Engineer: A binder for this FMN-binding protein from Anaeromyxobacter has to cover greasy side chains that lie among charged ones, without burying a charge or polar group that has no partner.

The target sequence is: MARALLMGLATAAALAAGGAAAGEAGPAPAKDEAVVRSAFPGTERVEVRDVLLTDPMVERIERLARARVKERLVTFYTARRGGQVLGYAVIHSHVVRTKRETLLLAFEPDGRIRKVTVLAFLEPQEYRPPERWLRQLEGKGPADRLAVGDDLAPITGATLSARGIAEESRWLLQALRETAGARP

The starting design, a 65-residue minibinder, is: MTEQEKLYVLAERSLIKILEELAELLAEVKESDGVRRASAELQYDLEKRRYERVSASFREYLANQ

Backbone model:
Amino acid sequence: MARALLMGLATAAALAAGGAAAGEAGPAPAKDEAVVRSAFPGTERVEVRDVLLTDPMVERIERLARARVKERLVTFYTARRGGQVLGYAVIHSHVVRTKRETLLLAFEPDGRIRKVTVLAFLEPQEYRPPERWLRQLEGKGPADRLAVGDDLAPITGATLSARGIAEESRWLLQALRETAGARP
Amino acid sequence: MTEQEKLYVLAERSLIKILEELAELLAEVKESDGVRRASAELQYDLEKRRYERVSASFREYLANQ
């Protein structure tokens, strides 16, 4: 084994006995903390953890989510009040059509979606999902379809944006379950 | 490959991908105005902080070998 390998991530492997590699949780940067606090009233601190998804985890996530995992590095935030977990969050960027958007996905301690917020959107504004559409995601869990034309209404003229958010939400829900141990 | 070698490759690929994204976002910041520029700046800042955390973990590991 070459000594140049990332054993810093191996320290986190003991935390992810299922094969995932994660860095140690630490305090979130102030700007990240402010974003996460907006979704979790009563937050006393926000921790950040970077996780590398292994091949077996990706296989399970893709099967359950019916969506491709395009990135192996996922950053999870944990909002805490004392010893209580108030919830989890992901600040996630993905390509809509040809340009990226950045989402804040906030999750309840049991892994259900609390709220999805568009933090940044580089496509023309006509493709931006309205807040009313995003509210359909609230309360959805890993067993829900989270599918446009099923439990999520389409957006006239912006179906790619709606489908993109649905797909990203599906696999990030499953990634949270794989790495945080969130169970009903 | 060993599990540790697989993790090393994944981390290295992820860091390279972040650097590519940072270059694209920096170009967008320099070439845009208003809301578009502000959005690109936010994404750049988030990705830069992620790169810094992950690369610091990598350097710490190498220093302890």
């Amino acid at each position: 084994m070459a000594r140049a390998l990332l054993m810093g991530l191996a320290t986190a492997a003991a935390l992810a006995a299922g094969g995932a590699a994660a860095g140690e949780a630490g305090p979130a940067p102030a700007k990240d903390e402010a974003v996460v606090r907006s979704a979790f009233p009563g937050t006393e601190r926000v921790e950040v953890r970077d996780v590398l998804l292994t091949d077996p985890m990706v296989e399970r996530i893709e099967r359950l989510a019916r969506a491709r995992v395009k990135e192996r590095l996922v950053t999870f935030y944990t909002a805490r009040r004392g010893g209580q977990v108030l919830g989890y969050a992901v600040i996630h960027s993905h390509v809509v059509r040809t340009k990226r958007e950045t989402l804040l996905l906030a999750f309840e301690p049991d892994g259900r979606i609390r709220k999805v917020t568009v933090l940044a959107f580089l496509e023309p504004q006509e493709y931006r999902p309205p807040e009313r559409w995003l509210r359909q995601l609230e309360g959805k869990g890993p067993a829900d379809r989270l599918a446009v034309g099923d439990d999520l209404a389409p957006i006239t003229g912006a179906t790619l944006s709606a489908r993109g958010i649905a797909e990203e939400s599906r696999w990030l829900l499953q990634a949270l379950r794989e790495t945080a141990g969130a169970r009903p | 490959m060993t599990e540790q070698e697989k993790l090393y490759v994944l981390a290295e690929r992820s860091l390279i991908k972040i650097l590519e994204e940072l270059a694209e976002l920096l170009a967008e910041v320099k070439e845009s105005d208003g809301v578009r520029r502000a959005s690109a700046e936010l994404q750049y800042d988030l990705e830069k902080r992620r790169y810094e955390r992950v690369s610091a973990s990598f350097r710490e590991y190498l220093a302890n070998q």

Analyst: Every structure and outcome here is a computational prediction, and none comes from an assay. The binder starts with two helices against the target. Helix 1 sets L10 and S14 near target L52, R72 and L73, and pairs E24 and E28 with target R100 and K99. Helix 2 runs from target L122, past I91, to the acidic D32 and D50.

Engineer: Call the best design so far the template. The first trial swaps binder S to R at position 57. How does that change binding?

Analyst: It leaves predicted binding as is. S57, on helix 2, has no stable partner, and in a shifted pose the arginine only grazes target G23 and D50, forming no salt bridge. The template keeps serine.

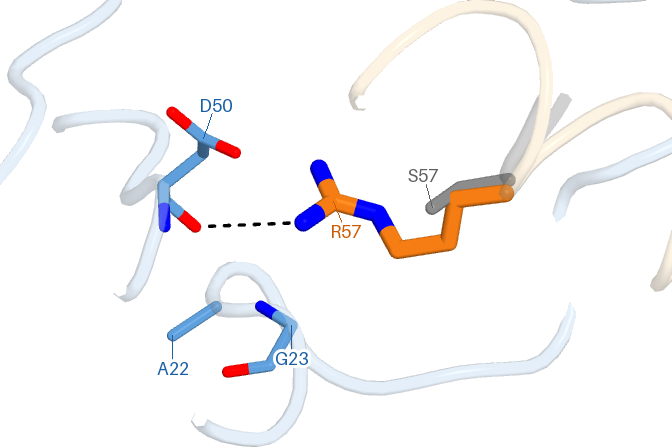
S to R at position 57 near target A22, G23 and D50, with the old binder laid onto the new pose, the old side chain gray, the new orange and target residues blue. These views use one predicted model apiece and draw its polar contacts as dashes; a bond that most other predictions lack is treated as absent in the text.

Engineer: Does R to K at position 49 make a stronger binder than the template, or a weaker one?

Analyst: Neither; it is predicted to bind equivalently. Lysine still rests on target P29 but lacks arginine's salt bridge to target D32. New contacts elsewhere, including a bridge from binder E21 to target R100, may compensate. R49 stays.

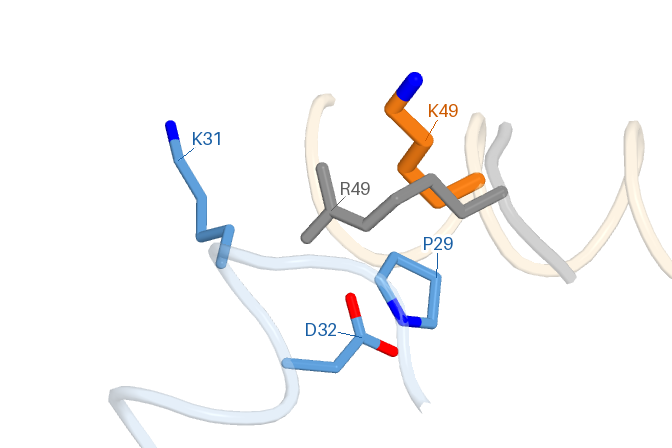
R to K at position 49, with target P29, K31 and D32.

Engineer: Would you expect Q to A at position 4, L to V at position 46 and R to E at position 50 together to destabilise the complex?

Analyst: Yes, it is likely destabilised severely, and the swaps are dropped. In the template, Q4 skims target M7, L46 covers target I91, and R50 lies against target L73 and hydrogen-bonds to its backbone. The variant cannot be placed reliably, so its contacts are unknown. Glutamate cannot donate that bond and might repel nearby target acids, but the blame cannot be assigned to one swap.

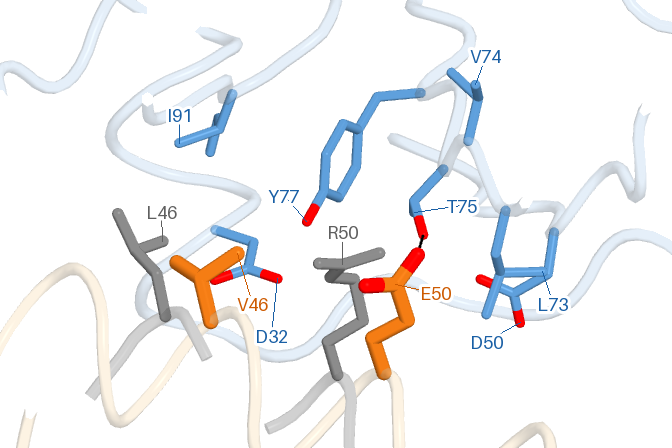
R to E at position 50 and L to V at position 46, with target D32, D50, L73 and I91.

Engineer: What does E to P at position 5 do to binding?

Analyst: It erodes predicted binding, so E5 stays. Neither residue holds a target contact, but the pose moves and binder L7 leaves target A21. Proline lacks a backbone amide hydrogen and may distort this early part of helix 1.

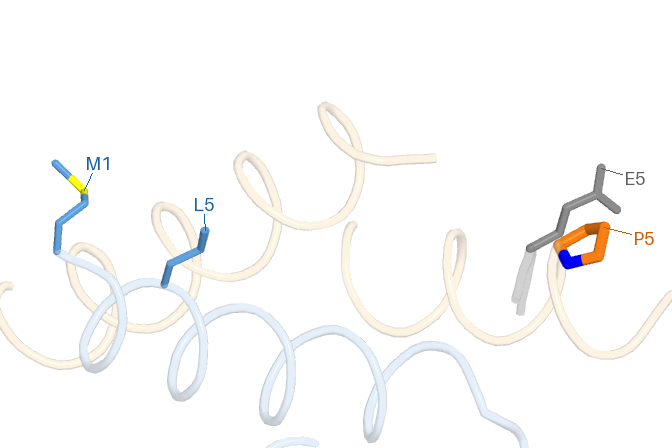
E to P at position 5, with target M1 and L5.

Engineer: Take R to V at position 49, R to H at position 53 and Y to F at position 61. Stronger or weaker?

Analyst: Neither, by prediction, and the template stands. V49 keeps target P29 but loses the bridge to D32. H53 trades bridges to target D32 and D50, and contact with V48, for a hydrogen bond to D50 and packing on P29 and T75. F61 only brushes target G8, whereas tyrosine also covers A4, L5 and M7. Either the lost contacts matter little or the new ones offset them.

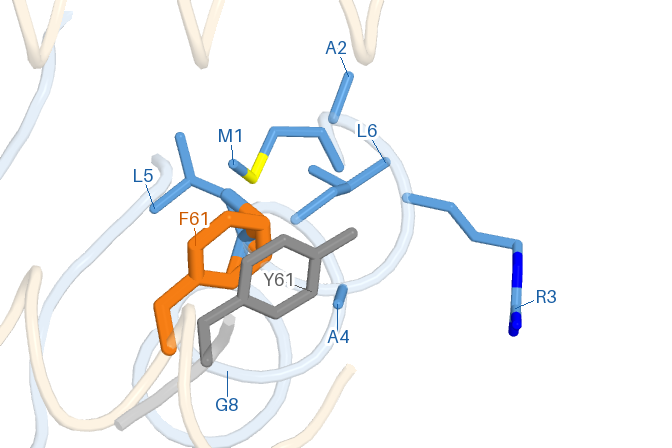
Y to F at position 61, with target A4, L5, L6 and G8.

Engineer: Would Y to V at position 8 destabilise the complex?

Analyst: No, stability likely stays the same. Y8, on helix 1, lies across target A4, L5 and L6, while valine holds none of them. That suggests this packing near the target's N-terminus contributes little. The template keeps Y8.

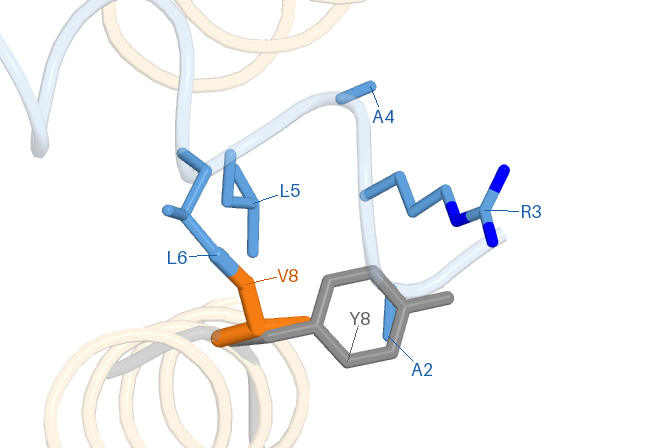
Y to V at position 8, with target A4, L5 and L6.

Engineer: How is binding changed by E to S at position 5, L to V at position 46 and L to M at position 62?

Analyst: It is predicted to weaken, and none is kept. Position 5 remains unengaged, V46 still meets target I91, and M62 loses leucine's faint touch on target A4. The shorter, β-branched valine may fill the space less well and suit a helix less. Yet it is not tried alone, and the shifted pose even gains contacts, so the cause is unclear.

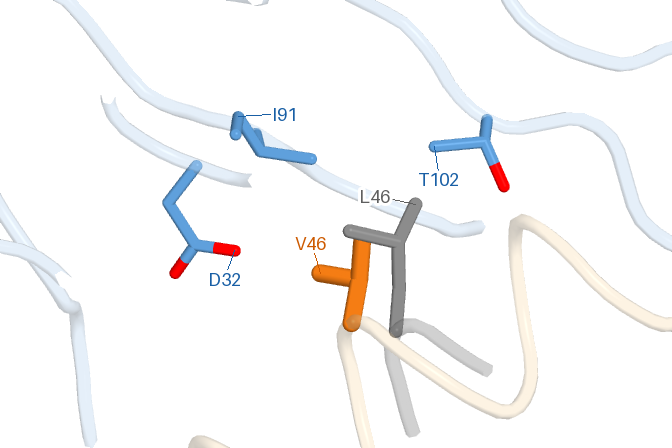
L to V at position 46, with target D32, I91 and T102.

Engineer: Is the binder stronger or weaker with L to V at position 10, K to R at position 17 and L to F at position 62?

Analyst: It is expected to bind equivalently, so the template is unchanged. V10 preserves leucine's packing on target L52 and R72. R17 loses lysine's hydrogen bond to the target K70 backbone, merely skimming K70 and E71, and F62 has no lasting partner. Binder E28 gains contact with target L122, perhaps balancing the loss.

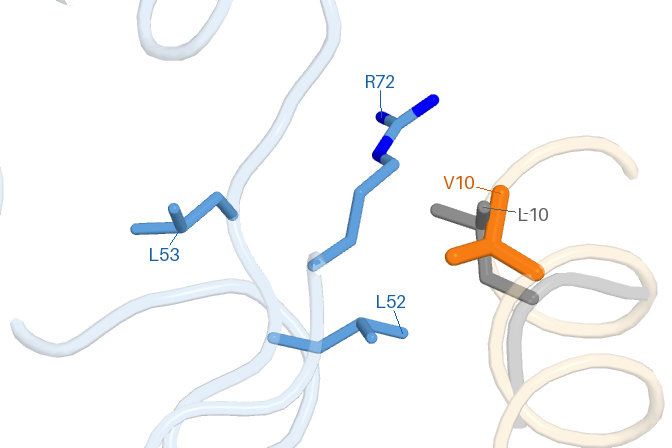
L to V at position 10, with target L52, L53 and R72.

Engineer: Would you expect A to M at position 40 to destabilise the complex?

Analyst: Yes, it is likely destabilised, and A40 stays. Alanine hardly reaches target L122, whereas methionine settles against it, and binder R50 gains target T75. These added contacts do not explain the decline, though the extra bulk may push helix 2 into a poorer pose.

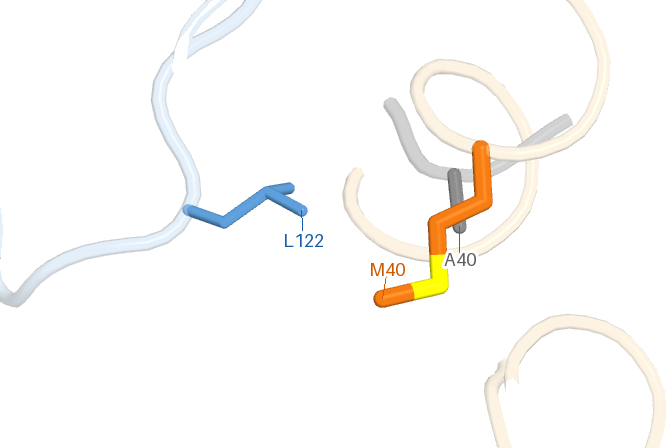
A to M at position 40, with target L122.

Engineer: How does Q to M at position 43 affect binding?

Analyst: It boosts predicted binding, and this variant becomes the template. Q43, on helix 2, hydrogen-bonds to target T102 and sits against T102, A120 and L122. Methionine gives up the bond but keeps that packing and extends it to target R100 and E101. A flexible nonpolar chain plausibly fits here without the cost of stripping water from an amide. As the pose adjusts, binder E21 bonds to target S93 and bridges to R100, and binder E28 meets target L122.

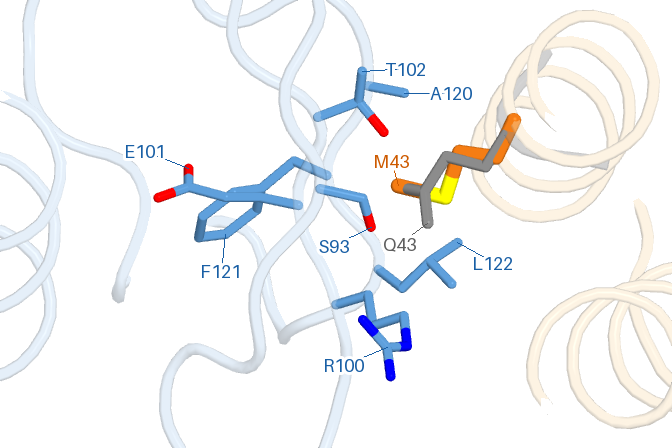
Q to M at position 43, with target R100, E101, T102, A120 and L122.

Engineer: On that template, is S to N at position 14 stronger or weaker?

Analyst: Weaker, as modelled, so S14 stays. Both residues touch target L73, and asparagine adds a hydrogen bond to its backbone. However, binder E21 loses its bond to target S93. The new bond may not repay that loss and the burial of a larger polar group.

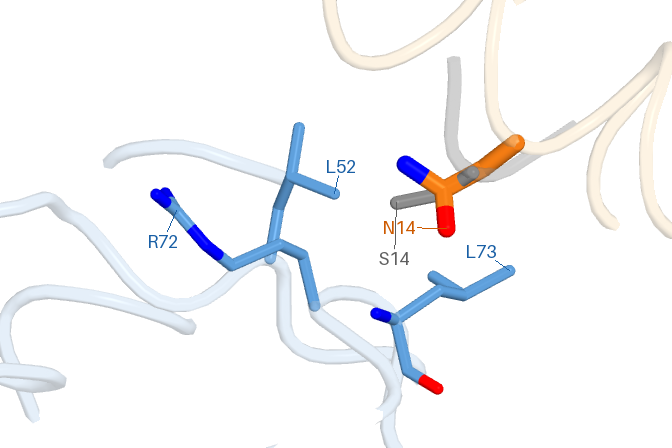
S to N at position 14, with target L52, R72 and L73.

Engineer: Would E to Q at position 12 make the complex less stable?

Analyst: No, stability is likely unchanged, and E12 remains. Neither side chain engages the target, so this charge seems unimportant. Elsewhere, binder R36 gains packing on target L122, while binder S39 loses the template's hydrogen bond to the target F121 backbone.

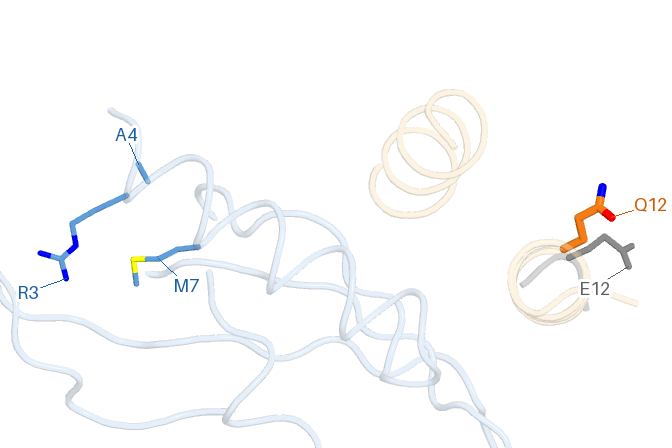
E to Q at position 12, with target R3, A4 and M7.

Engineer: What happens to binding with L to Y at position 15?

Analyst: It is predicted to erode, so L15 stays. Neither residue has a steady hold on the target. Binder R53 gains a bond to target T75, but binder E21 and V54 lose target S93 and D50, respectively. The effect looks indirect, perhaps because the larger ring alters how the binder's helices sit together.

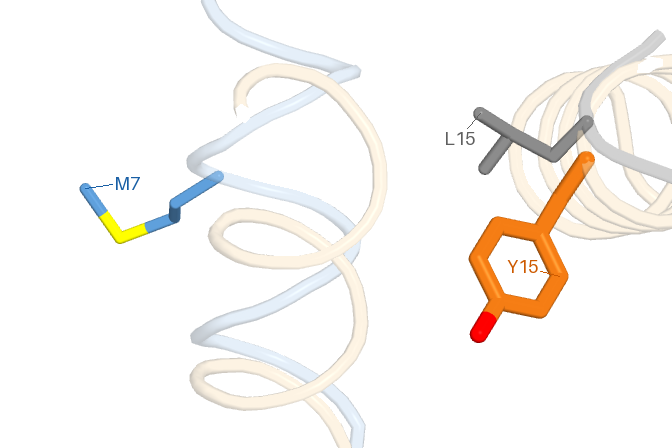
L to Y at position 15, with target M7.

Engineer: Which describes L to E at position 42, a stronger binder or a weaker one?

Analyst: Neither; computed binding is about equal, and the swap is not kept. Leucine rests on target L119, which glutamate scarcely reaches. The binder loses its S39 bond to target F121 and its D45 bridge to target K31, but its K17 regains the target K70 backbone, possibly compensating.

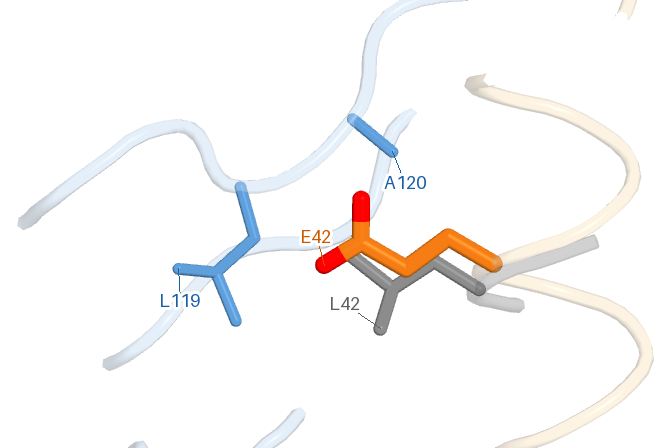
L to E at position 42, with target L119 and A120.

Engineer: Would L to F at position 42 destabilise the complex?

Analyst: No, the complex is likely stabilised, and F42 joins M43 in the template. Where leucine meets only target L119, the ring spans V35, L119 and A120. The same binder S39 and D45 contacts disappear as with glutamate, which suggests that wider coverage of this nonpolar patch supplies the gain.

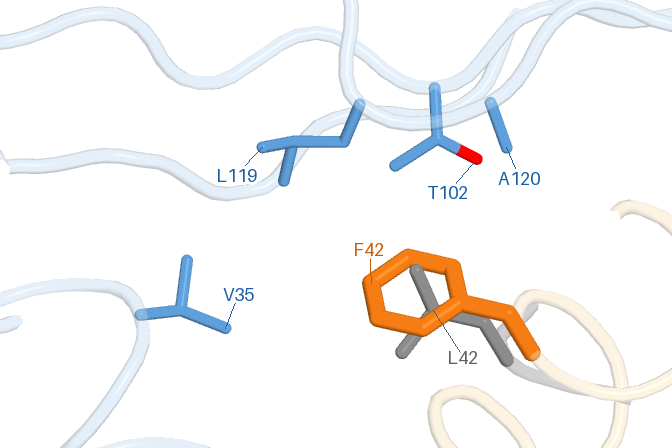
L to F at position 42, with target V35, T102, L119 and A120.

Engineer: How do Q to R at position 4, R to Q at position 36 and E to A at position 47 change binding?

Analyst: They leave predicted binding where it is, and the template stands. Positions 4 and 47 have no firm target contact before or after. R36 only brushes target K99 and L122 in this template, while Q36 lies against L122 and bonds to its backbone. Binder E28 and M43 also gain packing, but binder S39 loses target A120, and no net benefit emerges.

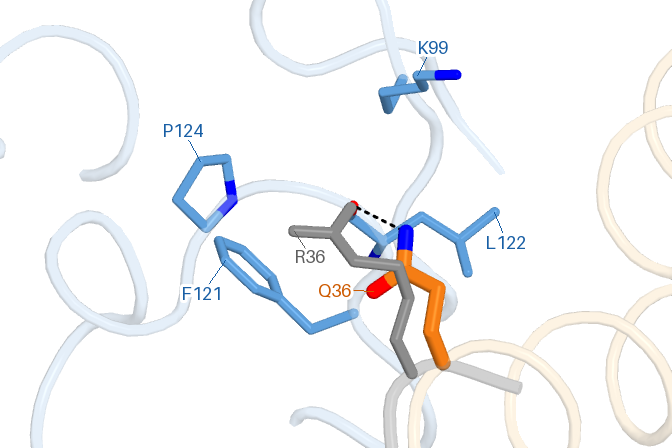
R to Q at position 36, with target K99, F121 and L122.

Engineer: Consider I to L at position 18, S to D at position 39 and L to H at position 46. Stronger or weaker?

Analyst: A stronger binder is predicted, and all three enter the template. L18 settles onto target L73, which isoleucine only grazes, while binder S14 loses that contact. D39 keeps serine's packing on target A120 and adds a hydrogen bond to the F121 backbone. H46 retains target I91 and bonds to target D32, so its polar ring may suit this boundary between greasy and acidic surface. The trial does not separate their contributions.

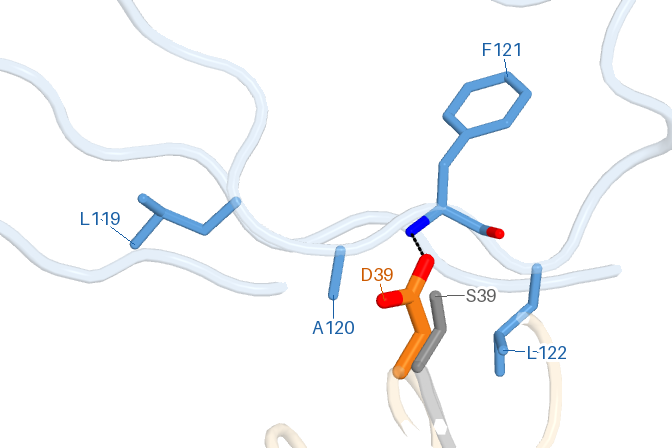
S to D at position 39, with target L119, A120, F121 and L122.

Engineer: Which design is best overall?

Analyst: That one, predicted to bind far better than the start, with a confidently modelled interface. Its new residues are L18, D39, F42, M43 and H46.

Its sequence is: MTEQEKLYVLAERSLIKLLEELAELLAEVKESDGVRRADAEFMYDHEKRRYERVSASFREYLANQ

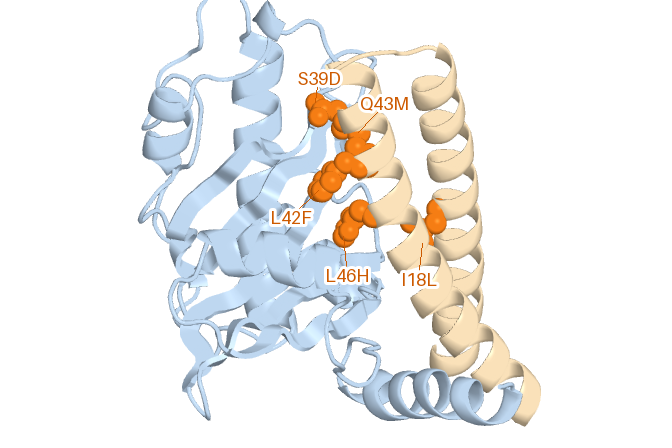
The whole final complex, with the target pale blue, the binder pale orange and side chains that differ from the start as orange spheres.

Engineer: So what does this target want from a binder?

Analyst: The predictions most clearly favor broad nonpolar packing from helix 2: an aromatic ring at position 42 over target V35 and L119, and methionine at 43 across target T102, A120 and L122. As a group, they also favor leucine at 18 on target L73, aspartate at 39 by the target F121 backbone, and histidine at 46 between target I91 and D32.

Around that core, binder acids E21, E24 and E28 face target R100 and K99, and binder arginines 49, 50 and 53 face target D32, E71 and D50, although those at 49 and 53 appear replaceable.

The predictions disfavor proline at binder position 5, asparagine at 14, tyrosine at 15 and methionine at 40. They also disfavor both combinations containing valine at 46, especially the one that reverses the charge at 50. Extra contacts alone are no guarantee, and the clearest predicted gains come from fuller nonpolar coverage at 42 and 43.